The site on this target, a DUF4143 domain-containing protein from a Gammaproteobacteria bacterium, posed a problem of mixed chemistry: a binder had to cover leucines and aromatic rings while accommodating the charges and loop backbone around them. Every outcome here is an interface score computed from a predicted structure, and none was confirmed by experiment.

Target: MYNRLPDLAGGTLSINSLAEDVQVSNKTLGKWVDALERLYALFRLPPFGPPEIKATKKLQKVFFYDWNAVIDEGNRFENFIAVHLLKWIYYEQDINGRDVDLRYYRNKYDREVDFVIIENNRPIHLIEAKLSDSSVTKGLRYLKGRFPEARATVVHLKGKAAMVRRSNTSPVPSLCGI

Starting binder: MSIFERLWREFVEDAKGLSKEILRQLAELFRFAAELFKRTLRNYGDRMSPSLRRHFEQSVALAERMEAHAREKLAQ

This is the structural model for those sequences.
């Protein structure tokens, strides 16, 4: 069955888009997606924002633990970064007791940042994952302006992990302390 | 009761009242999940602990069983 799956990978999970015409299917489909998440088929990132926005299931971004399953090359790279950031998040929580977590950012004006690492509910690192475009996006520039103490990084695909300081762009040799 | 037995029993009960369109969507979801679990076993199984490997094996079995149940209901 073709292509319902790309709507899950790297994008905001839209249970409504998958089953929009059936009220019961939104609840039931969501329940069983939750079950699959507990079984490690996928994980979800809430948006960065007020608690009400974080709790909204239709705004959750879906990623797969097996990021190689993602067909679109750009979404596959984003999913690869998501998995490795999540691994770092769990390491810092478990080993160093840090109150860190992973979010994404999108506002109503379509300014986006792929990943936002928060500590104690404040952004500490803003990350864009791109195949080849080195430019700083409007979303990254906007969110960096709002949180100037947060580090901003653009990560590029090329087999080299890219680390970018102060919103500049370049290939990074490693991902966020993976 | 294991999480796999609990989820199976819940699905059998839920499926009794679901429309054919919802059953079709769930069948596709479980087919996709089974493939993801199989890929994970294929790609990483040799590096898993025995308990983690068993977890994914049981997850494959559960997903396939749920897909089959949904498709059985669709045929009625």
């Amino acid at each position: 069955m073709y292509n319902r799956l790309p709507d899950l990978a790297g994008g905001t999970l839209s249970i409504n888009s998958l089953a929009e015409d059936v009220q019961v299917s939104n609840k039931t489909l969501g329940k069983w997606v939750d079950a699959l998440e507990r079984l490690y088929a996928l994980f979800r990132l809430p948006p960065f924002g007020p608690p009400e926005i974080k709790a909204t299931k239709k705004l959750q971004k879906v990623f797969f633990y097996d990021w190689n399953a993602v067909i679109d090359e750009g979404n596959r790279f984003e999913n690869f970064i998501a998995v490795h950031l999540l691994k770092w998040i769990y390491y810092e929580q478990d080993i160093n007791g840090r109150d860190v977590d992973l979010r994404y950012y999108r506002n109503k004006y379509d300014r986006e940042v792929d990943f936002v690492i928060i500590e104690n509910n404040r952004p500490i690192h803003l990350i864009e994952a791109k195949l080849s475009d080195s430019s700083v996006t409007k979303g990254l520039r906007y969110l960096k302006g709002r949180f100037p103490e947060a580090r901003a990084t653009v990560v590029h695909l090329k087999g080299k992990a890219a680390m970018v300081r102060r919103s500049n762009t370049s290939p990074v040799p490693s991902l966020c302390g993976i | 009761m294991s999480i796999f037995e609990r989820l199976w029993r819940e699905f059998v009960e839920d499926a009794k009242g679901l429309s054919k369109e919802i059953l079709r969507q769930l069948a596709e979801l479980f087919r996709f999940a089974a493939e993801l679990f199989k890929r994970t076993l294929r790609n990483y199984g040799d590096r898993m602990s025995p308990s983690l490997r068993r977890h994914f094996e049981q997850s494959v079995a559960l997903a396939e069983r749920m897909e089959a149940h949904a498709r059985e209901k669709l045929a009625q």

The binder was a 76-residue, three-helix minibinder whose first two helices gathered around the target's W32, L36 and L39, while its third reached Y40. It was the first template, the best design so far, on which variants were built and against which they were compared.

The first variant combined R39P and M66F. Binder R39, in helix 2, had formed a salt bridge with target D66, hydrogen-bonded to the N68 backbone and touched A69; binder M66, in helix 3, had rested on W32. The variant scored far below the template and could not be placed reliably. Proline may have disrupted the helix, or phenylalanine crowded the tryptophan.

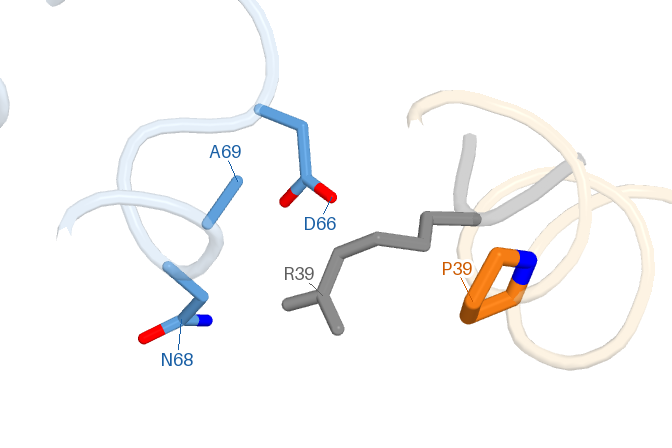
R39P overlaid on the earlier pose near target D66, N68 and A69, with the old side chain gray, the new one orange and target residues blue. Dashes in these pictures mark polar contacts in a single prediction; some don't hold up in repeat predictions, and the text doesn't count them.

Next came L7I and F37Y. In helix 1, L7 had lain against target W32, A35 and L39; in helix 2, F37 had met L36, L39 and A41. The modelled interface deteriorated sharply, leaving no trustworthy pose. Burying a hydroxyl among nonpolar residues could be costly, though isoleucine's branching may also have contributed.

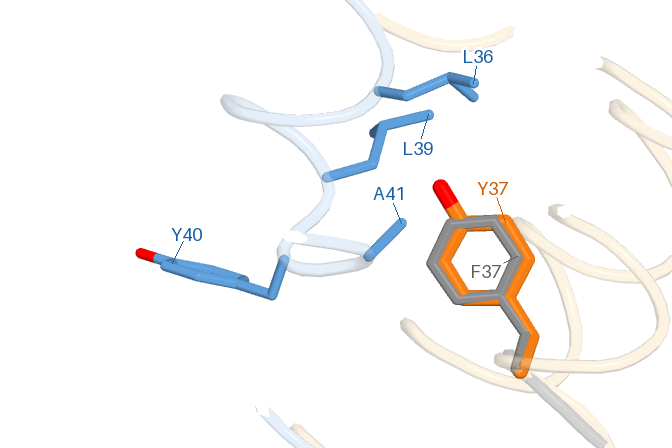
F37Y overlaid on the earlier pose, with target L36, L39, Y40 and A41.

E21N changed a helix 2 glutamate that had no persistent contact with the target. The variant came out about level in the prediction and was not kept. The asparagine found no partner in this pose either.

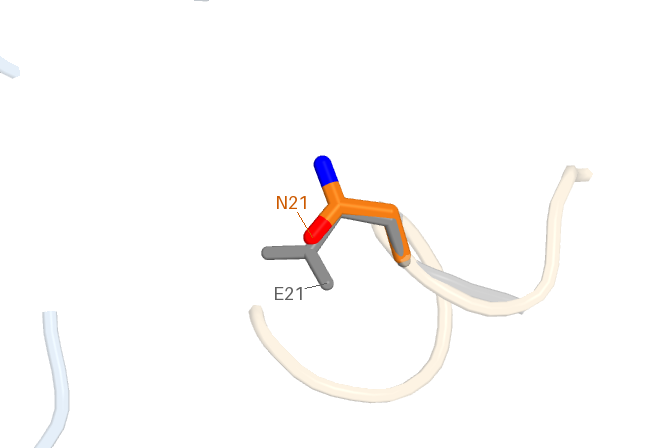
E21N, with the old binder overlaid on the new pose and no target residue near enough to draw.

I22L and L36V altered two helix 2 residues that had leaned on target V24 and F64, respectively. This pair underperformed in silico. Leucine kept V24 and added T28, but valine met A41 instead of F64, and the binder lost its contacts with target L29, M1 and the N68 backbone. Valine may have been too short, although neither edit was tested alone.

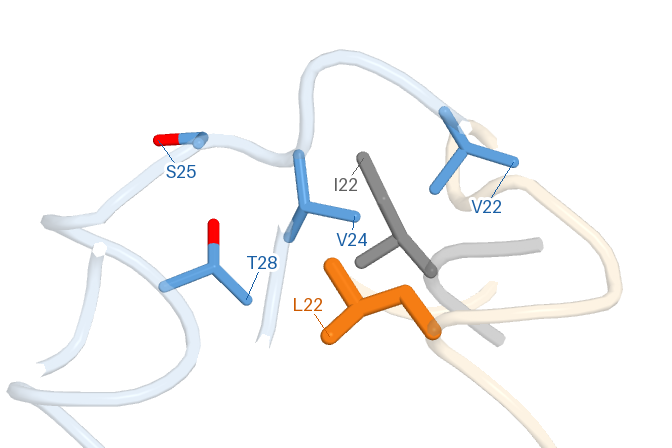
I22L beside target V22, V24, S25 and T28.

I22E and R39E put acids in place of the isoleucine on target V24 and the arginine paired with D66. The modelled interface improved, and this variant became the template. E22 hydrogen-bonded to T28, plausibly suiting that partly polar edge. E39 lay against D66, an apposition of like charges that would ordinarily be unfavorable. The original salt bridge was evidently dispensable here, but neither edit could be credited separately.

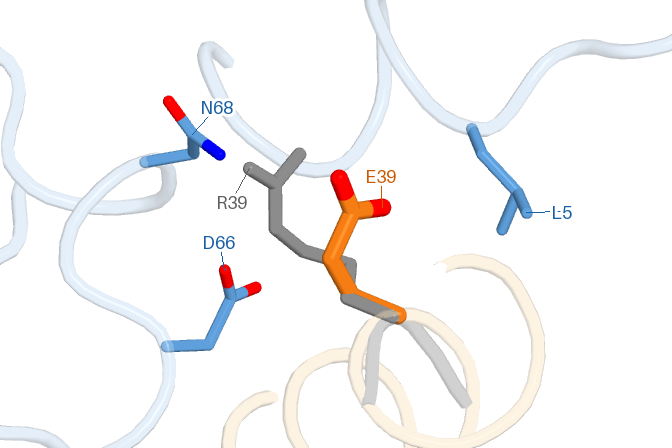
R39E near target L5, D66 and N68, with the old binder overlaid on the new pose.

L7I was then paired with F30Y, changing the leucine on target W32, A35 and L39 and a helix 2 phenylalanine on W32. The result was inferior by the score. Y30 still touched W32, but I7 exchanged it for R38. Binder E10 gained a salt bridge to R38, while E10 and F11 both left W32 and A33 left target L36. Thinner coverage of the tryptophan was a likely cost.

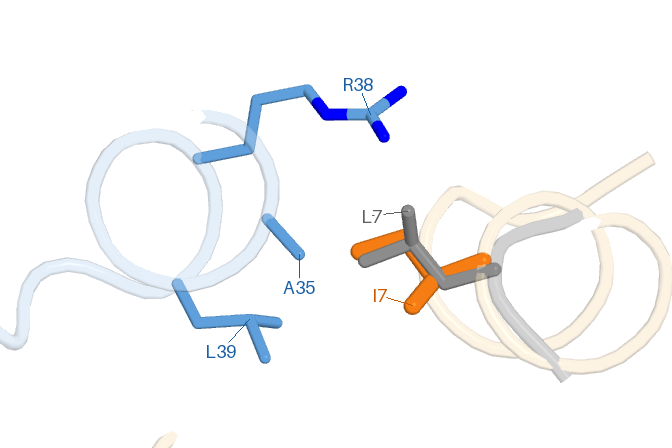
L7I with target A35, R38 and L39, the old binder overlaid on the new pose.

Y44D replaced a helix 2 tyrosine that only grazed target W67. It came out behind in the prediction. The aspartate made no lasting contact, and so small a lost contact hardly explained the result; aspartate's poor helix propensity may have mattered.

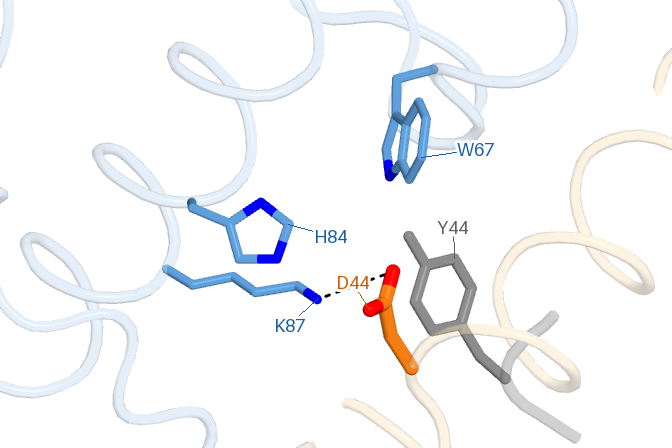
Y44D with target W67, H84 and K87.

E22L and F30A changed the glutamate bonded to target T28 and the phenylalanine on W32. The variant underperformed badly in silico, with no dependable placement. Leucine at 22 had allowed a pose earlier, so suspicion fell on the cavity that alanine would leave beside W32.

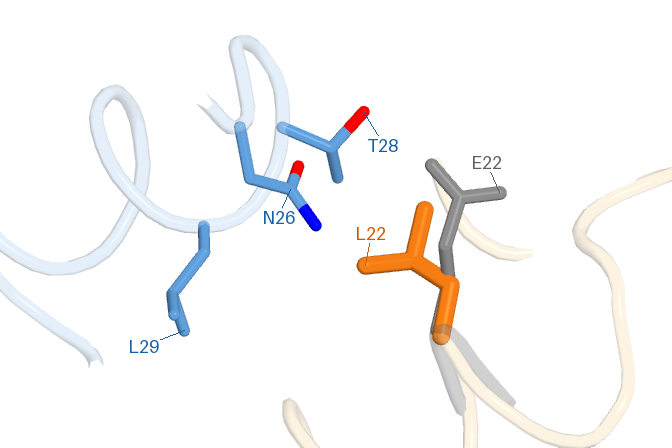
E22L overlaid on the earlier pose, near target N26, T28 and L29.

R42Y exchanged a helix 2 arginine that had no regular partner on the target. The score was essentially unchanged, and the template stayed. Tyrosine also remained unengaged, suggesting that this position lay outside the working interface.

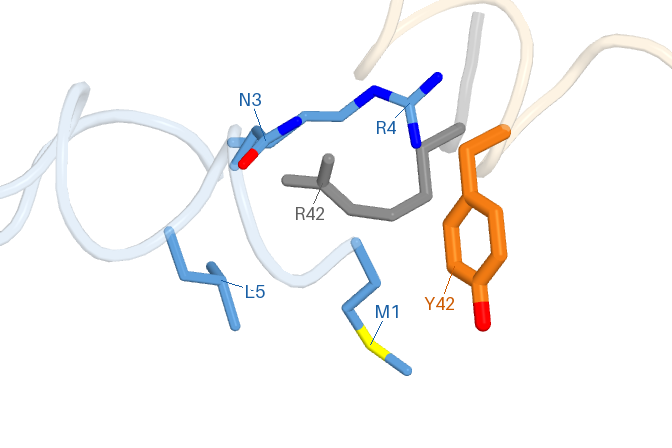
R42Y with target M1, N3, R4 and L5.

L26E and L36E introduced acids at helix 2 leucines that had covered target W32 and F64. The variant fell far behind in the prediction, and its pose was uncertain. Carboxylates are expensive to strip of water, and these aromatic surfaces probably offered little compensation.

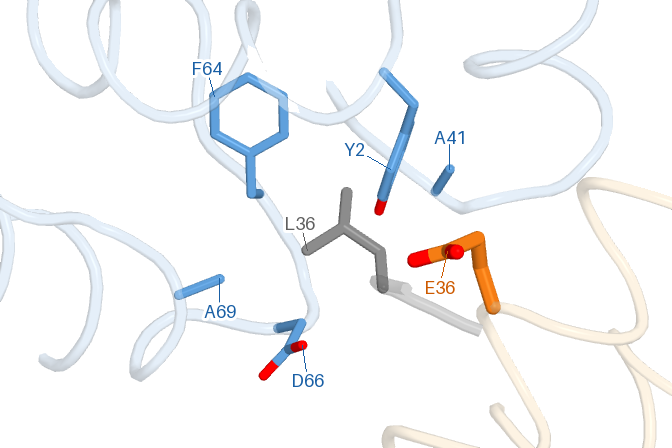
L36E among target Y2, A41, F64, D66 and A69.

R42F and S59M changed the unengaged arginine and a helix 3 serine that just brushed target L39. This variant was greatly inferior by the score and gave no reliable complex. Since the similar tyrosine had been tolerated at 42, the likelier cause was methionine crowding the space near L39.

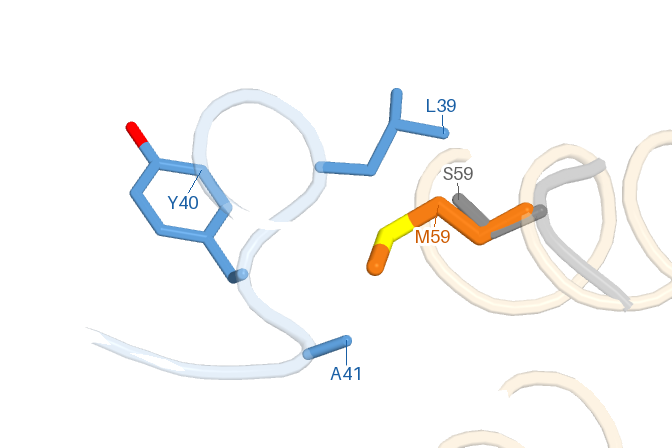
S59M overlaid on the earlier pose, with target L39, Y40 and A41.

E21N was tried again, now on the template carrying E22 and E39, where E21 still had no persistent contact. It outperformed the template by a wide margin in silico and replaced it. N21 hydrogen-bonded to the backbone of target V22 and Q23. Binder Q25 and E28 gained hydrogen bonds to the M1 backbone, and D14 settled against W32. An amide can donate hydrogen bonds as well as accept them, which suits exposed backbone. Because the same edit had been neutral before, its benefit apparently depended on E22, E39 or both, perhaps through a change in how helix 2 sat.

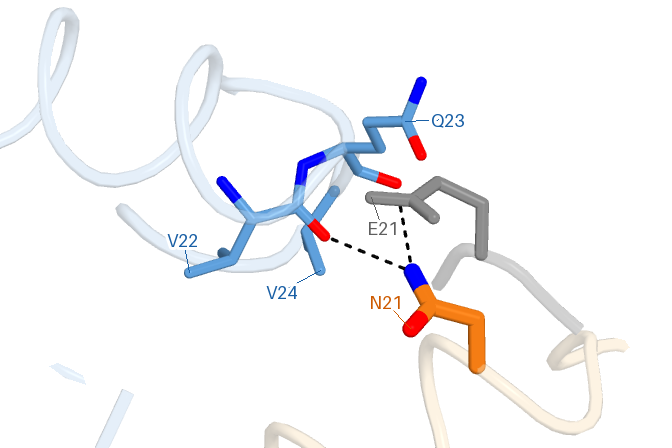
E21N beside target V22, Q23 and V24.

Q25K and F32K placed lysines in helix 2. Q25 had bonded to the target's M1 backbone and touched M1, V22 and V24, while F32 had nestled among Y2, L5, P6 and F64. The modelled interface deteriorated severely, and the binder shifted. K25 merely skimmed L29, and K32 moved to S17 and L18, hydrogen-bonding to S17 and forming a salt bridge with D21. Other contacts appeared, including E22 with T28, but the backbone bonds from N21 and E28 vanished. The new polar pairings apparently could not replace that network and the seated aromatic ring.

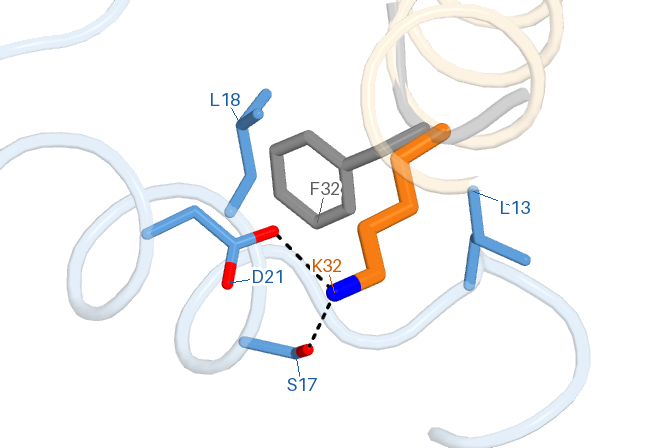
F32K near target L13, S17, L18 and D21, with the old binder overlaid on the new pose.

I3F enlarged a helix 1 residue in marginal contact with target R38 and L39. It scored about even with the template and was not carried forward. The ring packed against both residues, and binder L52 and L62 reached target L175 and L39, respectively, but L7 lost A35. Extra contact at this edge seemed to add little overall.

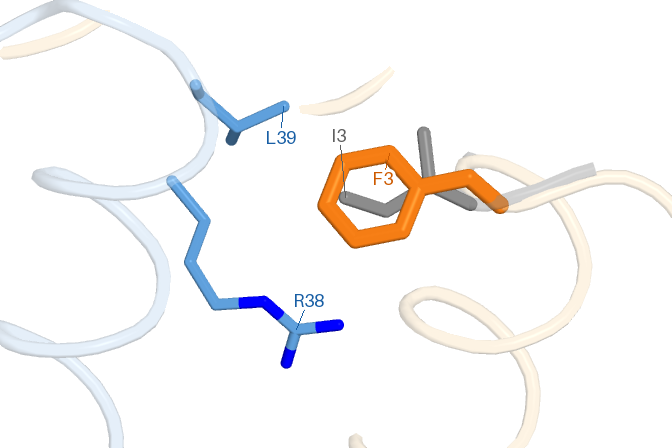
I3F against target R38 and L39, with the old binder overlaid on the new pose.

E22D shortened the glutamate, which in this template rested on target V24. The prediction put the two roughly level, and glutamate was retained. Aspartate only brushed Q23 and V24, suggesting that close packing here was no longer important.

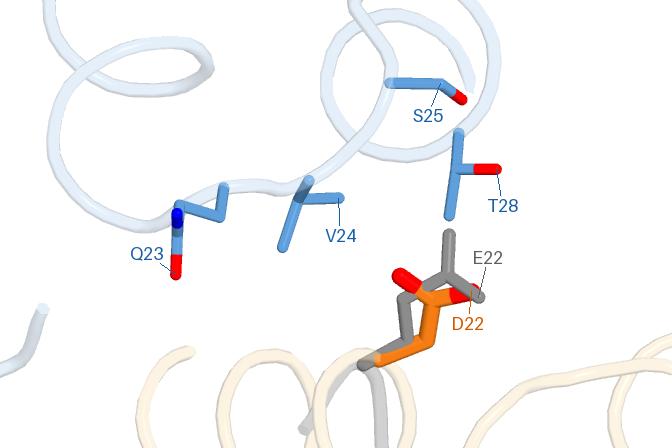
E22D beside target Q23, V24, S25 and T28.

The best design thus carried E21N, I22E and R39E. It scored far above the start, with a confidently predicted interface.

Final binder: MSIFERLWREFVEDAKGLSKNELRQLAELFRFAAELFKETLRNYGDRMSPSLRRHFEQSVALAERMEAHAREKLAQ

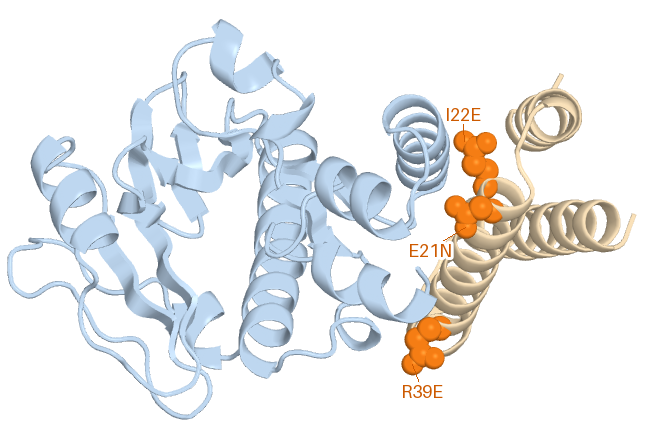
The final complex, with the target pale blue, the binder pale orange and side chains that differ from the start as orange spheres.

For this target, the predictions favored a nonpolar center bordered by hydrogen bonds to backbone. Binder F11, L26, L29 and F30 covered target W32; F4, L7 and F37 covered L39; F32 and L36 met F64; and H55 and F56 lay on Y40. These positions appeared to suit the leucines and rings already there, though the evidence came from paired edits or contacts alone. At the border, the predictions favored asparagine at 21, in the company of acids at 22 and 39, with Q25 and E28 bonding to the target's N-terminal backbone. Positions 3 and 42 tolerated an aromatic ring, and 22 accepted either acid. The changes to avoid, as far as the modelled variants showed, were charges at 26, 32 and 36, lysine at 25, smaller side chains at 30 and 36, aspartate at 44, proline within helix 2, and probably isoleucine at 7, hydroxyls on the contacting phenylalanines or extra bulk at 59.